# Side-chain preferences at a nanobody interface with a STAS/SEC14 protein

The surface that this nanobody covers is built from two helical stretches and neighbouring loops of a STAS/SEC14 domain-containing protein from Flavobacteriaceae. It mixes aromatic and aliphatic side chains with polar and acidic ones. The structures and binding effects described here, however plausible, are computed rather than measured.

Target sequence: MPYTLDHRVLPKYLEVHIKGNIVPGKELKEAMERWSEVAQLCKVKERNLILVFMDLEGRHSTSSKFNLVDTASTYGWQPDYKLSIVVKNEEQYQHLSFTETVMNNLGYEMKLFLSKREAKKWLFD

Starting nanobody: EVQLLESGGGEVQPGGSLRLSCAASGFTGEQPASSWYRQAPGKQREWVSVILAKGKTFYAESVKGRFTISRDNAKNTLYLQMSSLRAEDTAVYYCAKLVMYRIGGRMVAIKYWGQGTLVTVKP

Folding the sequences together gives this model.
């Protein structure tokens, strides 16, 4: 089982919980499916503030990470979405730091946190 | 009105070098994030390298250490210096630029592509 995605629509934001594994050979395809699902929820539920709790085991290649971000508009990710991600630990933080860097440099708003409190504070700032 | 035109492709022996250029027109101000992609016969287009607006660079694992992306902002030109070329590097190489626009109060991301330049590394 690769991953689960659960969500809750709150008055000012979308809360998403992602847990599971990154499957070798499918990492980009499954990542695009995850973020496409989140983007669709944002569109339908009219939310552009997103809090994600992410606990994925495994690694993406650099090419996979870049392609995910570089093709964001093709799966519906909008530049006005603000993405706050809480990761489980420092290892997961380091794995996603490349994505944070590229997202911000391309003009998308994303930030990583180890703390739910800090993640929400930044999201609503 | 944005146009990208690649040049510098050609035939080369294994272990050889080529420099690709991508001339851009229709841009003003700071250069956007700019990338190289390639497409080998019968395969999907794959990302090769990017230089971000602030100058940071990243490479696909298959080319890291052999290829160098750079740009000359005064000439509006993106480069890919390719060294230690291998048969698997044979492909049509494309440059691309991702530009953010504000349209009607919304931000929209648009990616522009060149028409490609062929690199052939002889077996």
């Amino acid at each position: 089982m690769p991953y689960t995605l659960d969500h809750r629509v709150l008055p000012k934001y979308l809360e998403v919980h992602i847990k599971g594994n990154i499957v070798p050979g499918k990492e980009l395809k499954e990542a695009m499916e995850r973020w496409s699902e989140v983007a669709q929820l944002c569109k339908v539920k009219e939310r552009n503030l997103i809090l994600v709790f992410m606990d994925l085991e495994g690694r993406h290649s650099t090419s996979s990470k870049f392609n995910l971000v570089d093709t964001a508009s093709t799966y519906g990710w909008q530049p006005d979405y603000k993405l706050s991600i809480v990761v489980k630990n420092e290892e997961q933080y380091q794995h996603l730091s490349f994505t944070e860097t590229v997202m911000n440099n391309l003009g998308y708003e994303m930030k990583l946190f180890l703390s739910k409190r800090e993640a929400k504070k930044w999201l609503f700032d | 009105e944005v146009q990208l035109l690649e040049s510098g492709g050609g035939e080369v022996q294994p272990g050889g070098s080529l420099r690709l250029s991508c001339a851009a027109s229709g841009f003003t101000g700071e250069q956007p994030a700019s990338s190289w992609y390639r497409q080998a016969p019968g395969k999907q287009r794959e990302w090769v390298s990017v230089i971000l607006a602030k100058g940071k660079t990243f490479y696909a694992e298959s080319v890291k250490g052999r290829f160098t992306i750079s740009r000359d902002n005064a000439k509006n030109t993106l480069y890919l210096q390719m060294s230690s070329l291998r048969a698997e590097d044979t492909a049509v190489y494309y440059c691309a630029k991702l530009v953010m626009y504000r349209i009607g109060g919304r931000m929209v991301a648009i990616k522009y592509w060149g028409q490609g330049t062929l690199v052939t590394v002889k077996p």

Numbering is sequential along each chain and follows no antibody scheme. On one target helix, binder W47 lies against T62, S63 and F66, binder V50 meets F66, and binder Y37 and K111 engage D70 through a hydrogen bond and a salt bridge, respectively. On the other, binder F58 covers F98 and V102, binder L52 meets N105, and binder L98 meets L106. In the target's loops, P79 contacts binder M100 and M107, the former also reaching target G107 and Y108. Each variant is compared with the incumbent, the best design so far.

## The helical face and its flanking loops

The variant combining L52F in CDR2 with M107K in CDR3 is set against the starting design, and its predicted binding is far superior. Whereas leucine meets only target N105, the phenyl ring spreads over T101, V102 and N105. K107 keeps little of methionine's contact with target P79. The pose shifts, bringing binder P32 against target N105 and letting binder E61 hydrogen-bond to target S61 and the T62 backbone. The ring's broader coverage is a plausible cause, but this comparison cannot separate the swaps. Both are carried forward.

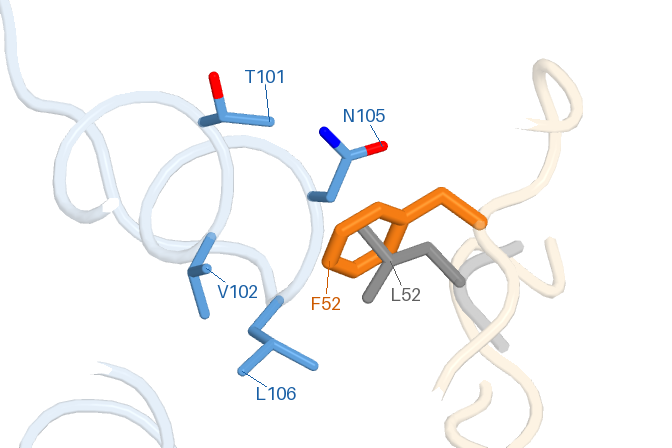
L52F beside target T101, V102, N105 and L106, with the old side chain gray, the new one orange and target residues blue. The close-ups each come from a single predicted structure, whose polar contacts are dashed; the discussion ignores those that don't recur across predictions.

When A33I is introduced into the incumbent's CDR1, predicted binding holds roughly steady. Alanine only grazes target L106, while isoleucine rests against both N105 and L106, but binder E61 loses its hydrogen bond to target S61. The added contact brings no clear net benefit, and A33 stays.

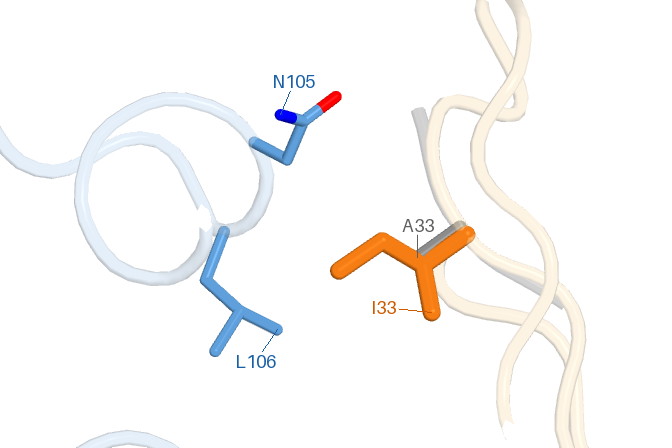
A33I beside target N105 and L106.

Given K111Y in CDR3, the variant is expected to fall short of the incumbent in binding the target. Tyrosine contacts target D70 and T71, replacing the salt bridge to D70 with a hydrogen bond. In a shifted pose, binder S35 also bonds to D70 and binder P32 and F52 reach target L106, but P32 leaves target N105 and binder E61 loses its hydrogen bonds. Neutral donors seem a poor substitute for lysine's charge, and K111 is retained.

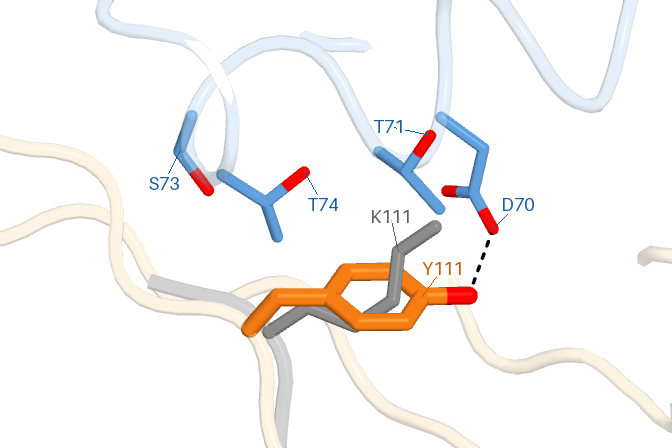
K111Y near target D70, T71, S73 and T74, with the old binder laid onto the new pose.

## CDR2 against the helices

If F52N is engineered into the incumbent, the target is predicted to find it a far looser partner. The variant cannot be placed on the target with confidence, so its contacts are unknown. A small amide presumably cannot replace the ring's coverage of target T101, V102 and N105, and the swap is dropped.

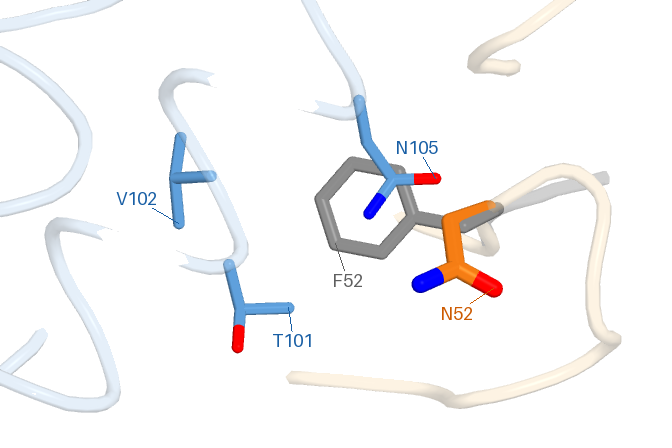
F52N near target T101, V102 and N105, with the variant laid onto the earlier design's pose.

The F52S variant's computed affinity for the target decreases. Serine touches and hydrogen-bonds to target N105 but no longer reaches T101 or V102. Binder F58 picks up target T101, and binder M100 regains target P79 and Y108, while the contacts of binder P32 and E61 lapse. The new hydrogen bond apparently does not repay the lost nonpolar surface, so F52 remains.

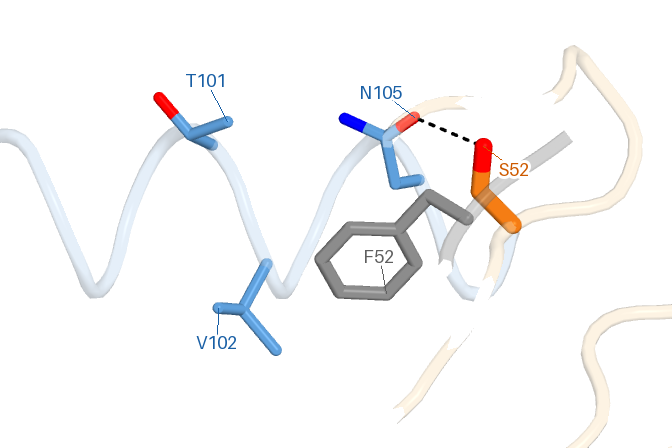
F52S beside target T101, V102 and N105.

Assuming the binder acquires V50E, the modelled complex is far less stable. Glutamate still meets target F66, as valine does, but brings a negative charge close to target D70. The pose shifts, with binder F52 gaining target F66 and L106, binder P32 moving from target N105 to L106, and binder E61 losing its hydrogen bonds. Charge repulsion and the cost of shielding a carboxylate from water are likely causes. V50 is kept.

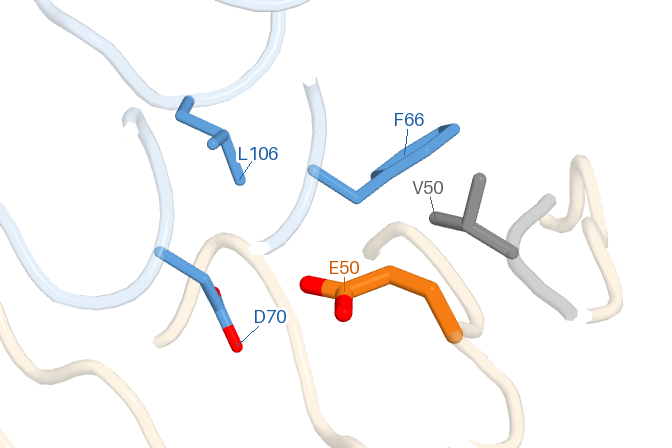
V50E beside target F66, D70 and L106.

## CDR3 from the aspartate to the loops

Set against the incumbent, the K111R variant is inferior in predicted binding. Arginine forms a salt bridge with target D70 just as lysine does, so the contacts do not explain the loss. Positive charge alone appears insufficient, and lysine stays.

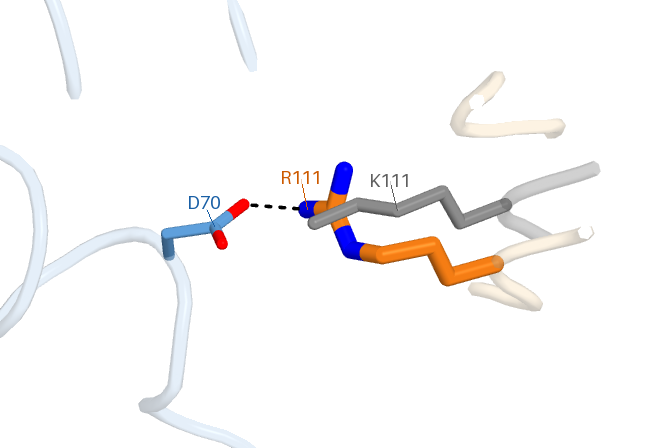
K111R beside target D70.

When K107Y is introduced, predicted binding declines. Tyrosine settles against target P79, which lysine only brushes, but binder P32 loses target N105 and binder E61 loses its bonds to target S61 and T62. Aromatic rings often pair well with proline, yet here the losses elsewhere may outweigh that gain. K107 is retained.

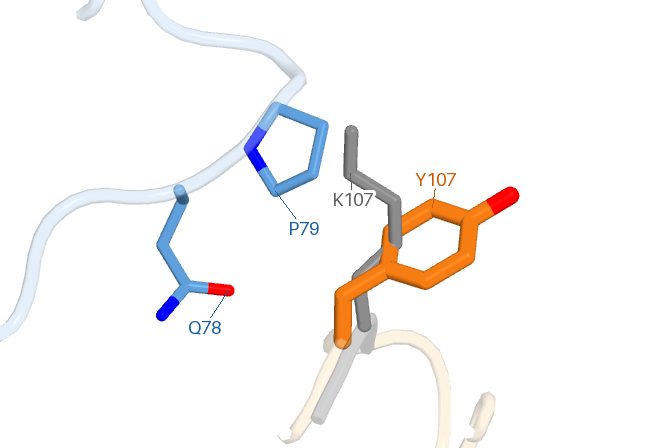
K107Y near target Q78 and P79, with the old binder laid onto the new pose.

Given M100S, the variant is expected to roughly equal the incumbent in binding. Methionine lies against target G107, whereas serine makes no lasting contact, and the bond from binder E61 to target S61 also disappears. Neither interaction seems to contribute much. With nothing gained, the incumbent keeps M100.

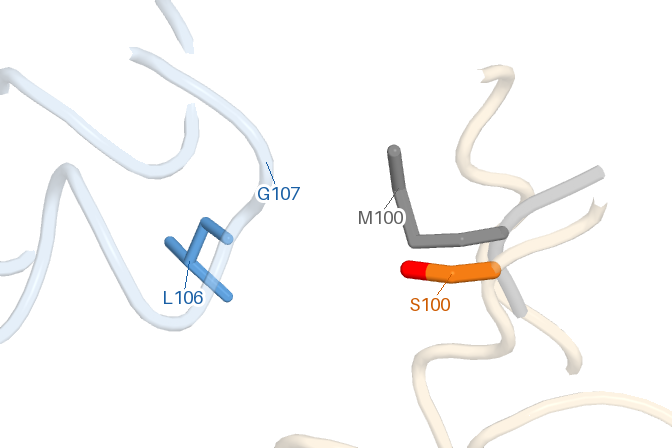
M100S beside target L106 and G107.

If A109L is engineered into the binder, the target is predicted to find it a tighter partner. Alanine skims target L106, and leucine skims both L106 and Y108, while binder M100 loses its contact with target G107. A larger nonpolar side chain may fill space beside the loop, although such light contacts leave the gain only partly explained. This variant becomes the incumbent.

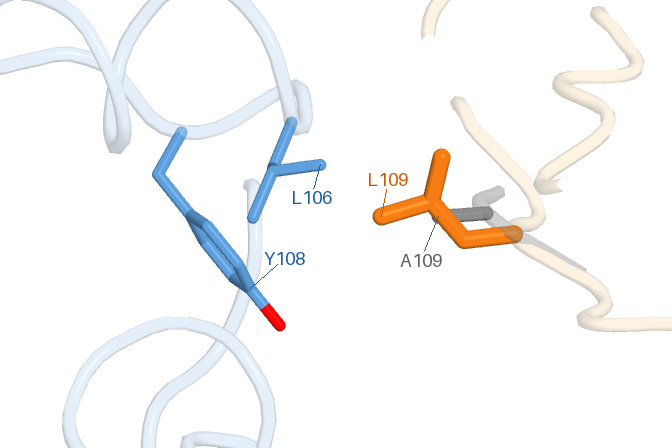
A109L beside target L106 and Y108.

## Around the helix end at target N105 and L106

The F52I variant's predicted affinity decreases sharply. In the current incumbent the ring spans target V102, N105 and L106, whereas isoleucine reaches only N105. Hydrophobicity alone seems not to suffice, probably because a branched aliphatic group lacks the ring's reach and flat face. F52 stays.

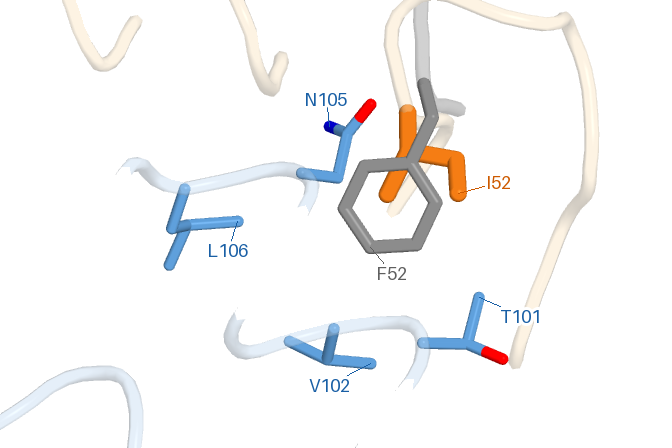
F52I beside target T101, V102, N105 and L106.

Assuming the binder acquires P32L in CDR1, the modelled complex is far more stable. Proline now only grazes target N105. Leucine extends similarly light contact across N105, L106 and G107, and binder L109 comes to rest on target P79. These changes are modest for so large an effect, and replacing proline may also let CDR1 settle more favorably. The swap is carried forward.

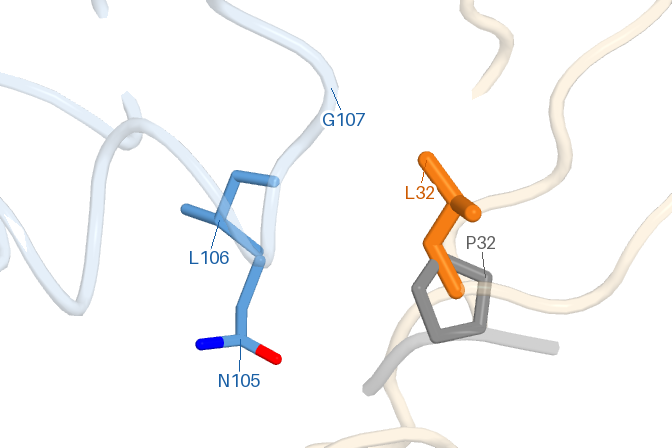
P32L beside target N105, L106 and G107.

The variant pairing A33L with R106K in CDR3 is set against this new incumbent, and its computed binding is far inferior. L33 adds a glancing contact with target F66 to the one alanine makes with target L106, while K106 gives up arginine's faint contact with target D80. Binder F52 loses target L106, and binder K107 and L109 both lose target P79. Those losses may account for the decline, but either swap could be responsible, and neither is kept.

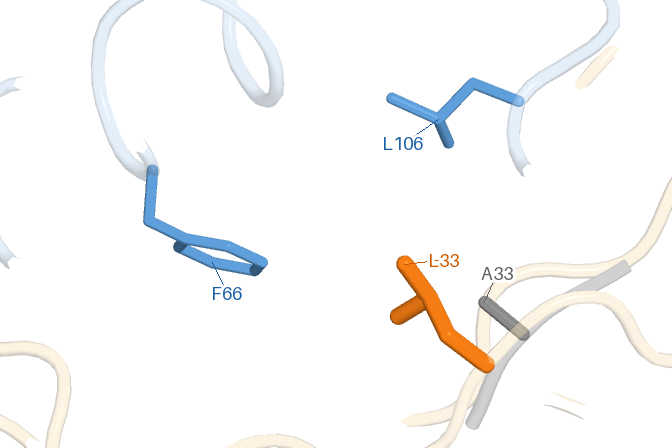
A33L beside target F66 and L106.

When F52H is introduced into the incumbent, predicted binding declines steeply. Histidine contacts and hydrogen-bonds to target N105 but relinquishes V102 and L106. Binder F58 takes up target V102, while binder L109 loses target G107. A smaller, more polar ring apparently cannot stand in for phenylalanine, which is retained.

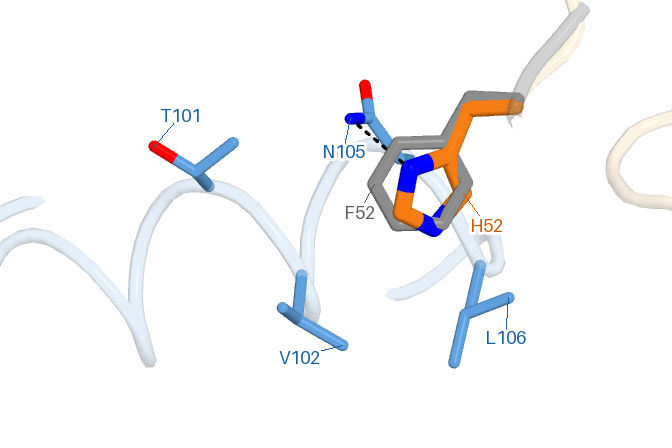
F52H beside target T101, V102, N105 and L106.

Given L32I, the variant is expected to fall far short of the incumbent in binding. Isoleucine sits more firmly on target L106, in place of leucine's light spread over N105, L106 and G107. Binder K56 gains target T101, but binder L109 loses target G107. Since the two residues are isomers, shape is the likely issue: branching next to the backbone may suit this loop poorly. L32 stays.

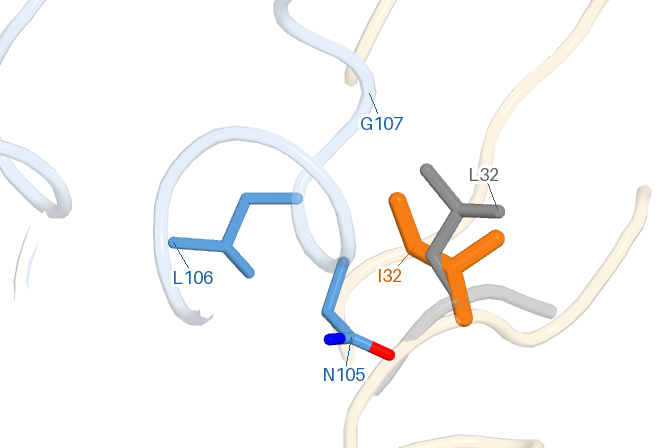
L32I beside target N105, L106 and G107.

## The loops bearing target P79 and G107

If L32Q and K107W are engineered in together, the target is predicted to find the binder a far looser partner. Glutamine retains only a faint contact with target N105. In the incumbent, binder K107 lies along target P79 and hydrogen-bonds to the backbone of target G107, whereas tryptophan finds no stable contact. Binder L109 also loses target G107. Both positions give up interactions, so the cost cannot be assigned to either alone, and both swaps are dropped.

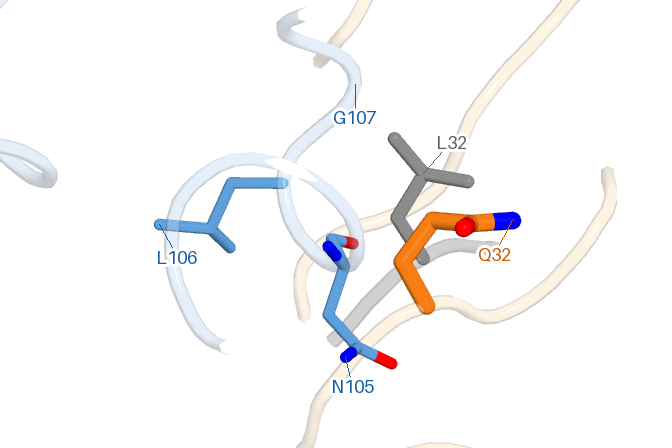
L32Q beside target N105, L106 and G107.

The L109Q variant's modelled affinity decreases. Leucine by now nestles against target P79, G107 and Y108. Glutamine keeps P79 and hydrogen-bonds to target Y108 and the L106 backbone, but binder K107 loses its bond to target G107. The new polar bonds, made in competition with water, probably return less than the interactions they displace. L109 is retained.

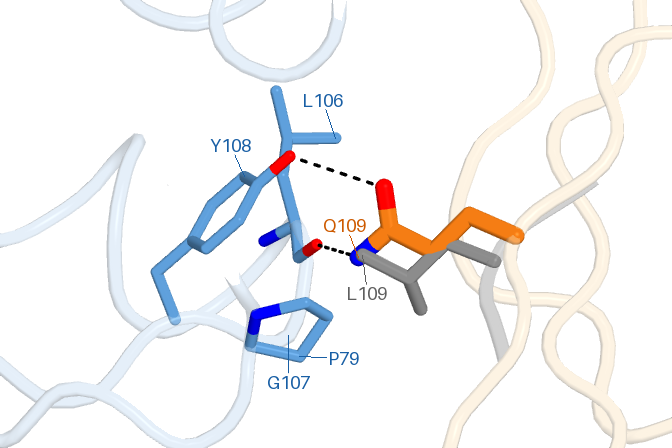
L109Q beside target P79, L106, G107 and Y108.

## The interface as a whole

The best design of the series carries P32L, L52F, M107K and A109L. It is predicted to bind far better than the starting nanobody, and its interface is modelled with confidence.

Final sequence: EVQLLESGGGEVQPGGSLRLSCAASGFTGEQLASSWYRQAPGKQREWVSVIFAKGKTFYAESVKGRFTISRDNAKNTLYLQMSSLRAEDTAVYYCAKLVMYRIGGRKVLIKYWGQGTLVTVKP

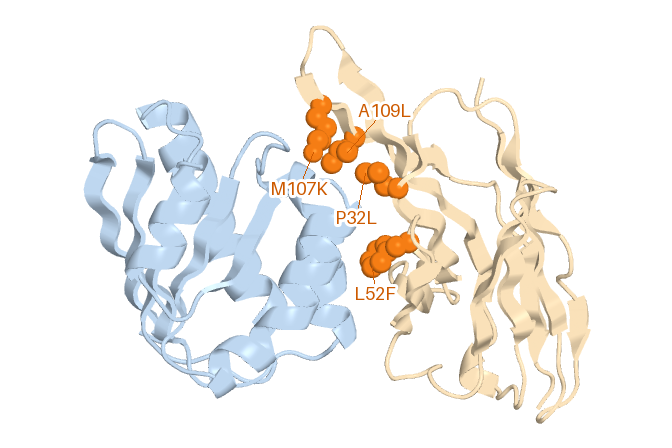
The final complex, with the target pale blue, the binder pale orange and the side chains that differ from the start shown as orange spheres.

The predictions favor a binder that covers the end of the target helix with nonpolar side chains of particular shapes. Binder position 52 does best with phenylalanine, spanning target V102, N105 and L106, and position 32 with leucine, which neither proline nor isoleucine matches. At the target's loops, the preference is for leucine at binder position 109, with lysine at 107 lying along target P79 and bonding to the G107 backbone. On the other helix, the predictions favor uncharged valine at binder position 50 against target F66, and lysine specifically at 111 opposite target D70. Binder Y37, W47, F58, E61 and L98 complete the interface, though their preferences are untested.

The changes to avoid, on these predictions, are a negative charge near target D70, polar or aliphatic replacements for binder F52, aromatic bulk at binder position 107, and the exchange of nonpolar coverage for hydrogen bonds at binder positions 52 and 109.